Side-chain replacements in a minibinder against a Knr4/Smi1-like protein

The target was a bacterial Knr4/Smi1-like domain-containing protein.

Target sequence: MKPELDALEAWLGRPLPAAFVAALEQHGGRLVEPGLLLYAADELLERNRAFETSLYCPGYLAIGDDSGGRAVVMALDDHRQALFLVDHGAMTPDCFEPLAPSLEAWLEAGPCLPE

Starting binder sequence: MSREERERVLREIRYKIFVILHKPFIRLTFAIKESNLSPEETKKLLEILKASYRKIRSIIREIFSEIERAA

Computed backbone of the complex, before any changes:
């Protein structure tokens, strides 16, 4: 996990939030519901590069997707790691829909996507 | 091949389809936002584009439902 996280931090140009790293160790790579994949450490860079997250919404990291055109994105500059849901075709902050006020709250509630 | 492995393969294919399909939409989104159109025109065009993308998502979902039923 450390080499993959080092590569991701280099690509982002910043360190990852400690709370996210802890969550990744416990939840990464899980298929939480039919179609919601929470990325493992070795998937994060590939998925974020594929959807060009740093180009379209700098300051955010995609942490999962539904394999159906939507991503869960996490605010990197937020002390709570607020989460948003967004279509890959409109992945800009003004199109983000609030998903959870924090990563910890979402994980504790049983991570899922709204209908 | 197991049922679980087949489902994983189909999810990977669908993901790769969206890696391709999302690109014209996100590029158009930014082109509209960077244009000199009025805020009202910009909002209208972005809503049309968002609705169109969601129709594409629905079509892809239906296709994969058909594939899964055929197995």
């Amino acid at each position: 996990m450390k080499p993959e996280l080092d590569a991701l931090e280099a690509w982002l140009g910043r360190p990852l939030p400690a709370a996210f790293v802890a969550a990744l160790e416990q939840h990464g790579g899980r298929l939480v519901e039919p179609g919601l994949l929470l990325y493992a450490a070795d998937e994060l860079l590939e998925r974020n590069r594929a959807f060009e997250t740093s180009l379209y919404c700098p300051g955010y990291l995609a942490i999962g997707d539904d394999s159906g055109g939507r991503a869960v994105v996490m605010a990197l500059d937020d002390h709570r790691q607020a989460l948003f849901l967004v279509d890959h075709g409109a992945m800009t902050p003004d199109c983000f829909e609030p998903l959870a006020p924090s990563l910890e709250a979402w994980l504790e509630a049983g991570p899922c996507l709204p209908e | 091949m197991s049922r679980e492995e087949r489902e994983r393969v189909l999810r990977e294919i669908r993901y790769k389809i969206f890696v391709i399909l999302h690109k014209p939409f996100i590029r158009l989104t930014f082109a509209i936002k960077e244009s000199n159109l009025s805020p009202e025109e910009t909002k209208k065009l972005l809503e049309i584009l968002k609705a169109s993308y969601r129709k594409i998502r629905s079509i892809i979902r239906e296709i994969f439902s058909e594939i899964e039923r055929a197995a």

All structures and outcomes were computed rather than measured, with each effect judged by comparing predicted interfaces.

The binder mutant Y15D+F30V was predicted to bind more loosely than the starting design. In the binder's first helix, Y15 had rested against target R47, F51 and S67. Aspartate gave up that packing for a salt bridge to R47, and lay near the like charge of target D65. Further along the helix, valine at 30 kept target Y56 but no longer reached T92. Lost packing at either position could have been the cost.

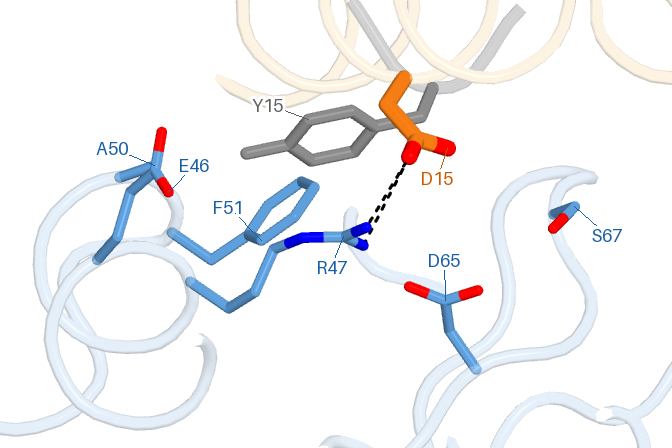
Y15D near target R47, F51, D65 and S67, with the old side chain gray, the new one orange and target residues blue. Dashes in these pictures mark polar contacts in a single prediction; a bond that most other predictions lack is treated as absent in the text.

In the R14T+F25L mutant, the binder's modelled hold on the target was far weaker. Binder R14 had both touched target S67 and hydrogen-bonded to its backbone, whereas the shorter threonine only touched it. Leucine at 25 still lay against target G89, as phenylalanine had. The missing hydrogen bond was the clearest change, although the two replacements were not tested separately.

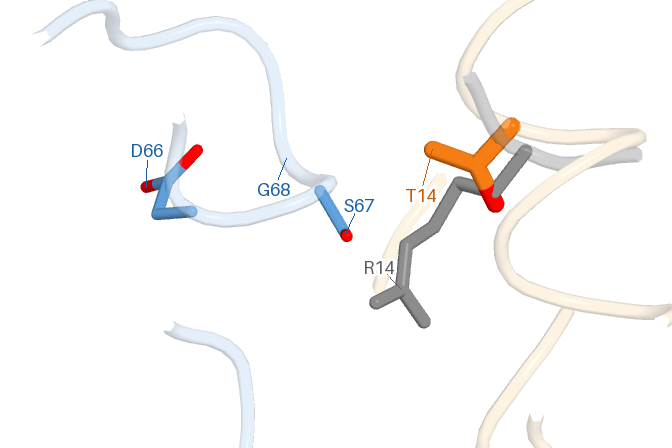
R14T beside target D66, S67 and G68.

Relative to the starting design, E12A+F25L weakened the predicted interaction. Neither glutamate nor alanine at binder position 12 made a steady target contact, and leucine again kept G89. Elsewhere, binder K23 lost its salt bridge to target E52, and binder R57 its hydrogen bond to the G68 backbone. The local contacts did not explain the result, but F25L was common to this mutant and the previous one, hinting that a flat ring covered the glycine better.

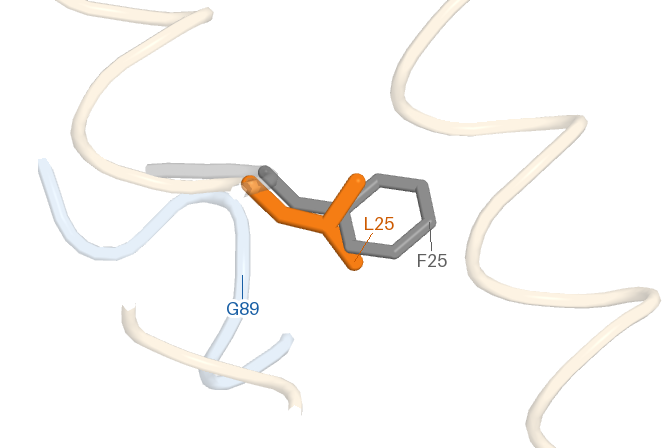
F25L beside target G89.

For Y15M+Y53R, predicted affinity fell. Methionine at 15 preserved contact with target R47 and F51 but not S67. On the binder's second helix, Y53 had lain against target D87 and G89 while hydrogen-bonding to the G69 backbone. Arginine kept that packing and added a salt bridge to D87, but lost the backbone bond. Binder I26 and T29 also lost contacts along target G89 to M91, so the new charge pair apparently did not make up for a poorer fit.

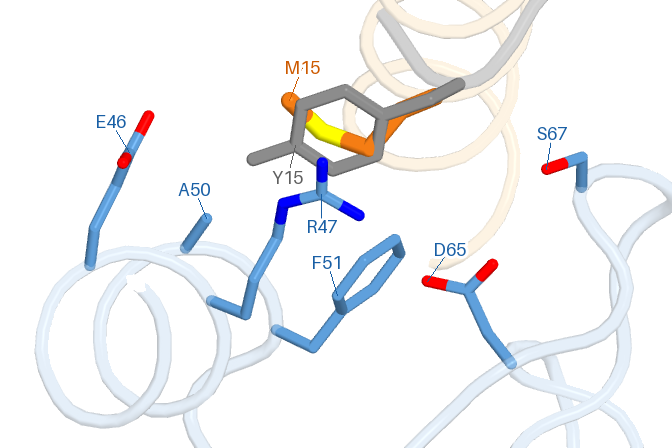
Y15M among target R47, A50, F51 and S67.

F18T+R57Y was expected to bind less tightly than the starting design. Binder F18 had covered target G68 and G69, where the absence of side chains lets a ring approach the backbone closely. Threonine touched target F51 instead. Tyrosine at 57 reached those glycines, but gave up arginine's hydrogen bond to the G68 backbone and its salt bridge to target D87. Either replacement could have been responsible.

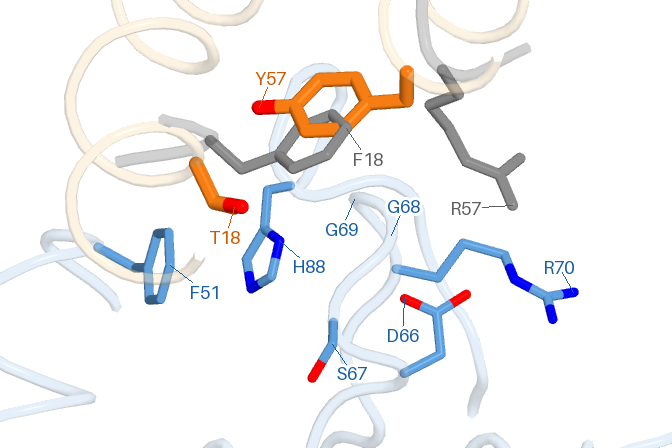
R57Y and F18T around target F51, G68, G69 and R70.

With Y15E+T29N, the computed hold on the target was about unchanged. Glutamate at 15 lost the ring's contact with target F51, but formed salt bridges to target R30 and R47 and hydrogen-bonded to S67, despite lying near D65. Its extra length over aspartate may have allowed this fuller compensation. Asparagine at 29 lost threonine's hydrogen bond to the target G89 backbone and only grazed T92 and C95. The starting design remained the best design so far.

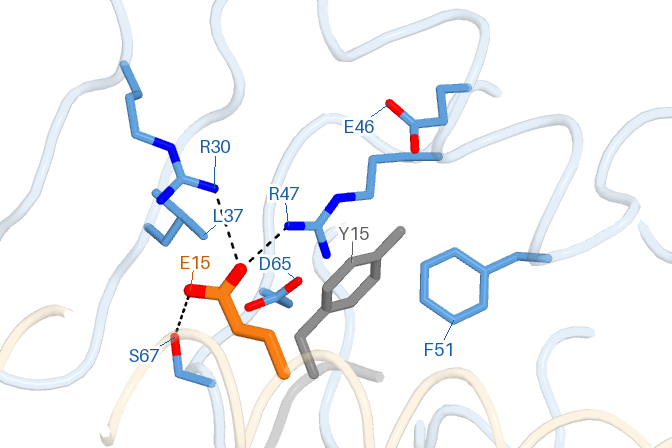
Y15E among target R30, R47, D65 and S67.

Against that design, F25Y+R57W made the predicted interaction much weaker. Tyrosine at 25 kept the contact with target G89. Tryptophan at 57, like tyrosine there before it, lay against target G68 and G69 without arginine's hydrogen bond or salt bridge. Binder R14 also lost its bond to the target S67 backbone, and binder V19 its contact with F51. The bulky ring may have disturbed how the binder sat, though the added hydroxyl at 25 could not be ruled out.

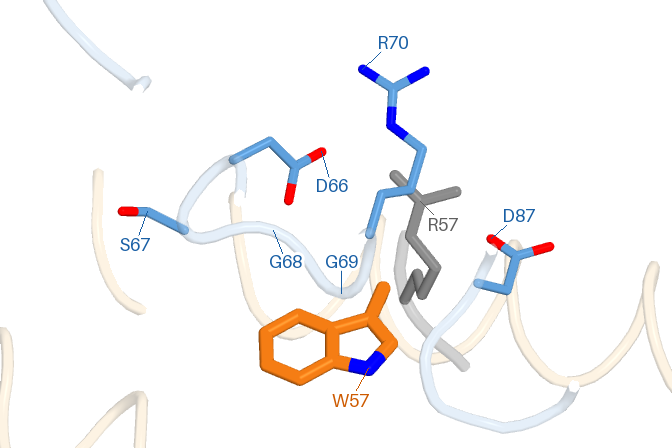
R57W near target G68, G69, R70 and D87.

R11H+I26V lowered the predicted affinity. Histidine at 11 exchanged arginine's contact with target L31 for packing against L37 and S67 and hydrogen bonds to D65 and the G35 backbone. Valine at 26, a carbon smaller than isoleucine, kept target Y56, G89 and M91 but lost A90, and nearby binder T29 lost its bond to G89. Thinner packing here may have outweighed the histidine's new bonds.

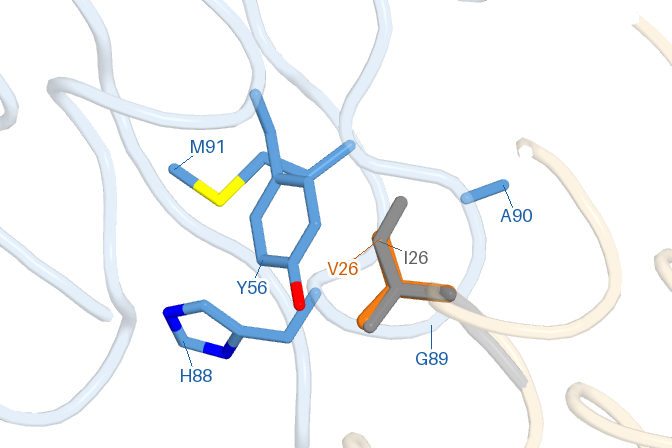
I26V beside target Y56, G89, A90 and M91.

H22F+R57I was predicted to be roughly indistinguishable from the starting design. Phenylalanine at 22 retained histidine's contacts with target F51 and H88 and added Y56, a natural fit among aromatic neighbours. Isoleucine at 57 shed all of arginine's polar interactions, including its like-charge approach to target R70, and touched only G69. Either a gain offset a loss, or those polar interactions were worth little on balance.

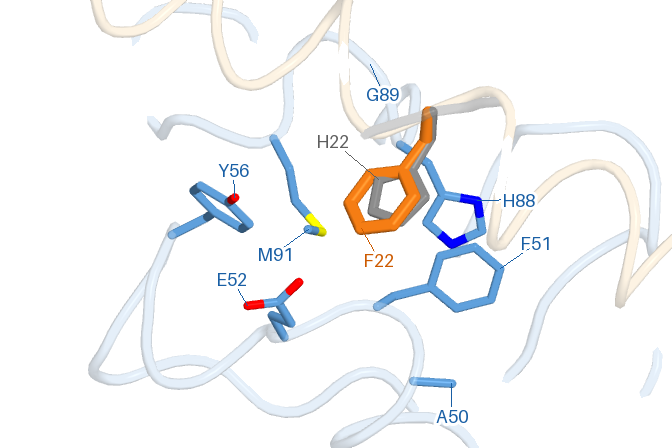
H22F among target F51, Y56 and H88.

In the R8E+T29Y mutant, the modelled hold on the target was stronger. Binder R8 had made no steady contact, whereas glutamate formed a salt bridge with target R30. Tyrosine at 29 traded threonine's hydrogen bond to G89 for packing against target T92 and C95, which asparagine had only brushed. Binder K33 lost its hydrogen bond to T92. Charge matching and greater reach were both plausible contributors, and the pair was carried forward as the best design so far.

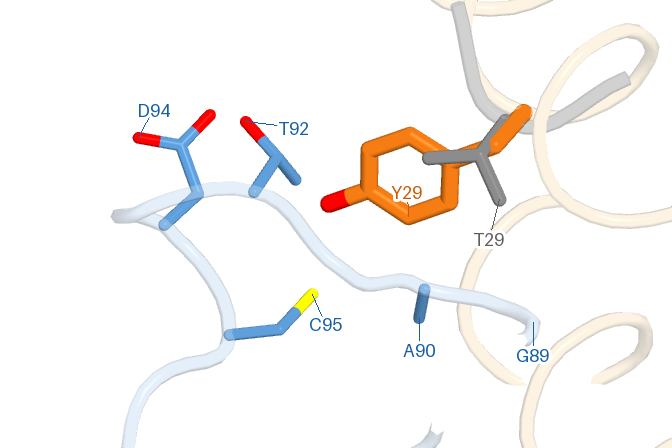
T29Y near target G89, T92 and C95.

Compared with this new design, R14S+Y53K weakened the predicted interaction. Serine at 14 kept the hydrogen bond to the target S67 backbone but lost the packing. Lysine at 53 touched only target D87, abandoning tyrosine's contacts with H88 and G89 and its bond to the G69 backbone. As with arginine earlier, a positive charge near D87 seemed a poor substitute for a ring that spanned separate target loops.

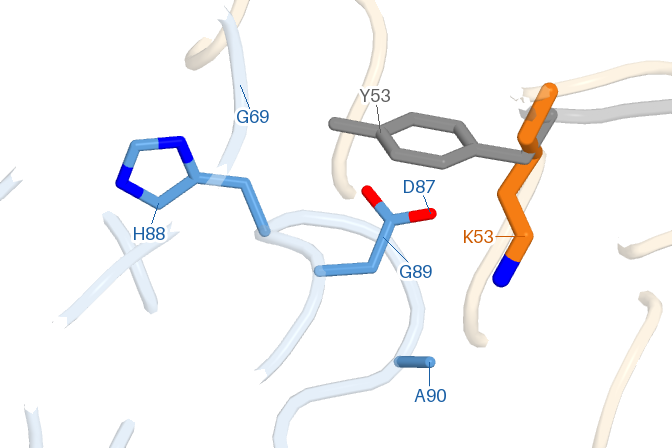
Y53K near target G69, D87, H88 and G89.

Predicted affinity also dropped for K33L+Y53H. Leucine at 33 could not form lysine's salt bridge to target D94 and found no other steady partner. Histidine at 53 touched target D87 and G89 and hydrogen-bonded to D87, but this shorter ring did not bond to the G69 backbone. Binder R57 lost its bond to target G68 as well. Each replacement had removed a polar anchor, so the cost could not be assigned to one.

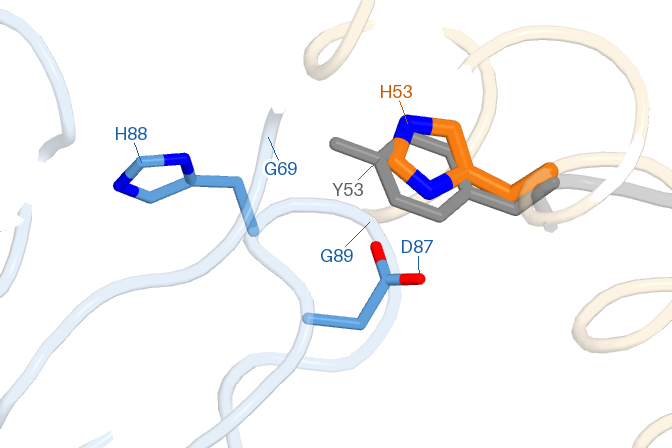
Y53H near target G69, D87, H88 and G89.

I26M+L28I was predicted to bind more tightly than the best design so far. Methionine at 26 kept target Y56, A90 and M91 but lost the packing and backbone hydrogen bond with G89. Position 28 made no steady target contact before or after. The replaced residues' own contacts therefore did not explain the gain. However, binder H22 acquired contact with Y56 and hydrogen bonds to target E52 and the F51 backbone, so the flexible, unbranched methionine may have let its neighbour settle more closely. Both replacements were carried forward.

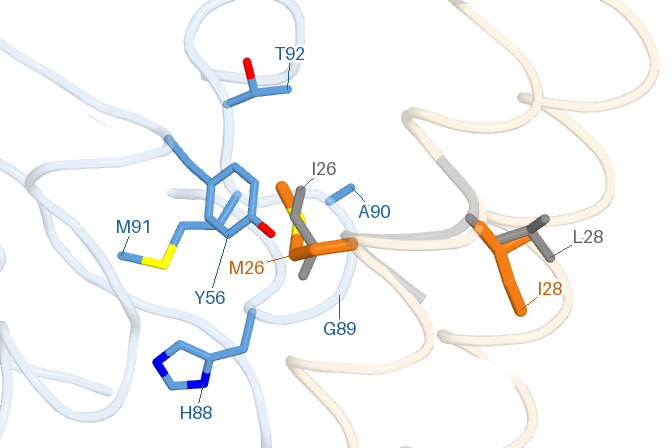
I26M and L28I, shown with target Y56, G89, A90 and M91.

With Y29A+R54T added to that design, the computed hold weakened. Alanine at 29 was too small to reach target T92 and C95, and threonine at 54 only skimmed target D87, where arginine had formed a salt bridge. Binder H22 also lost its recently gained hydrogen bonds. The result was consistent with a useful role for Y29, without separating it from that of R54.

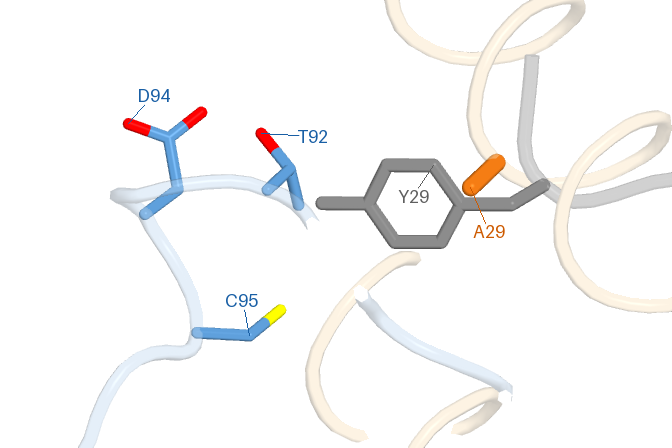
Y29A near target T92, D94 and C95.

Relative to the best design so far, F18T+V19M made the predicted interaction far weaker. Threonine at 18 again left target G68 and G69, this time touching F51 and H88. Methionine at 19 met the same target residues as valine, A50 and F51, so its extra length brought no new partner. Binder R14, Y15 and H22 lost contacts too. Uncovering the glycines probably mattered, and crowding at 19 may have added to the cost.

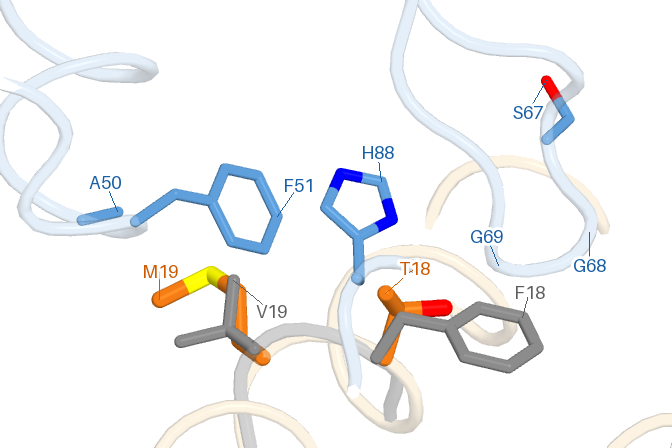
F18T and V19M near target A50, F51, G68, G69 and H88.

For F18H+Y53N, the expected affinity was reduced. Histidine at 18 still covered target G68 and G69, though with a smaller, more polar ring. Asparagine at 53 hydrogen-bonded to the target H88 backbone, but lost all of tyrosine's packing and its bond to G69. Like the other residues tried at 53, it failed to bridge the loops, which was the more visible explanation.

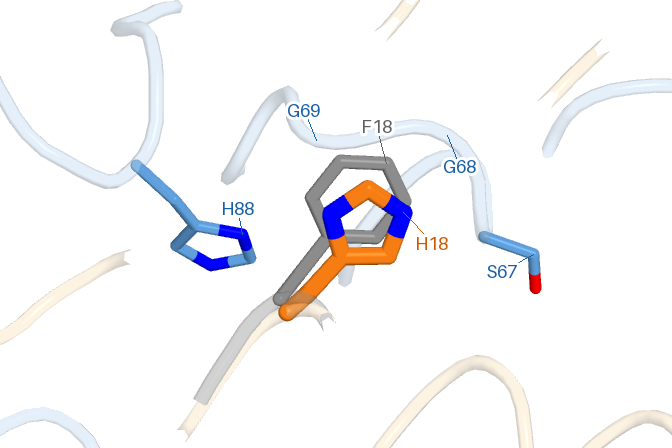
F18H beside target S67, G68, G69 and H88.

Y15R+H22T was predicted to bind far more loosely than the best design so far. Arginine at 15 formed a salt bridge to target D65 and a hydrogen bond to S67, but brought positive charge close to target R30 and R47, with which glutamate had paired. Threonine at 22 kept only a contact with target H88, losing histidine's hydrogen bonds and its packing with F51, Y56 and M91. Repulsion and an underfilled aromatic site probably both contributed.

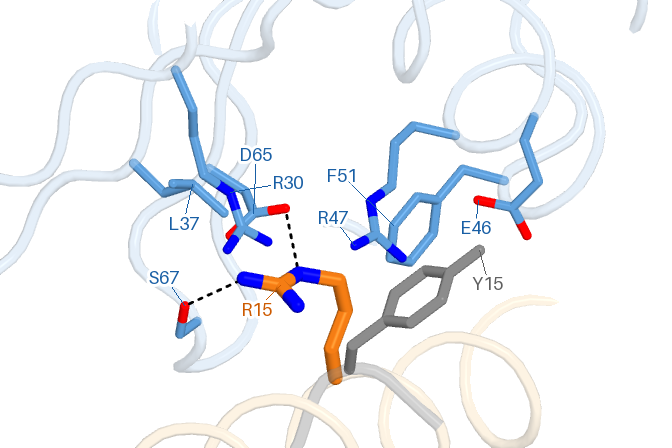
Y15R among target R30, R47, F51, D65 and S67.

The best design overall carried R8E+I26M+L28I+T29Y. Its interface was modelled with confidence, and it was predicted to bind better than the starting design.

Final binder sequence: MSREEREEVLREIRYKIFVILHKPFMRIYFAIKESNLSPEETKKLLEILKASYRKIRSIIREIFSEIERAA

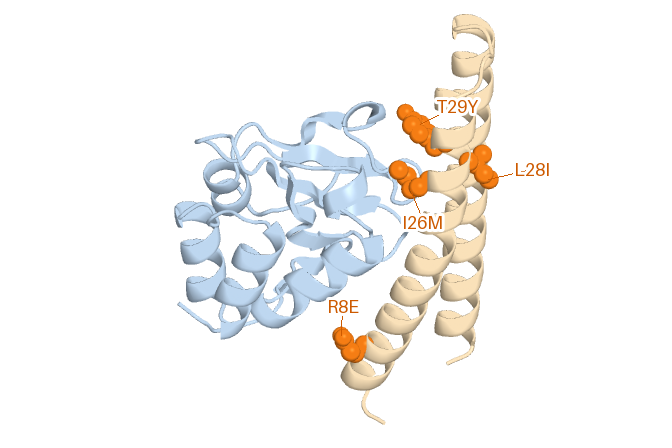
The final complex, with the target pale blue, the binder pale orange and the side chains that differ from the start as orange spheres.

Because replacements came in pairs, the lessons for single positions remained inferences. The predictions favored rings against the target's glycine-bearing loops: binder F18 over G68 and G69, F25 over G89, and Y53 linking the G69 backbone to D87, H88 and G89. They also favored histidine or phenylalanine at 22 among target F51, Y56 and H88, a compact V19 against A50 and F51, methionine at 26 against Y56, A90 and M91, and tyrosine at 29 reaching T92 and C95.

Around this core, the predictions favored matched charges. Binder E8 and E12 faced target R30, with E12 also meeting R47, and position 15 in the same region accepted tyrosine or glutamate. Binder K33 paired with target D94, R54 and R57 paired with D87, and R14 held the S67 backbone. The changes to avoid, by these predictions, were arginine at 15, small side chains at 14, 18, 22 or 29, large aromatics at 57, and exchanging Y53 for a residue that could not span both loops.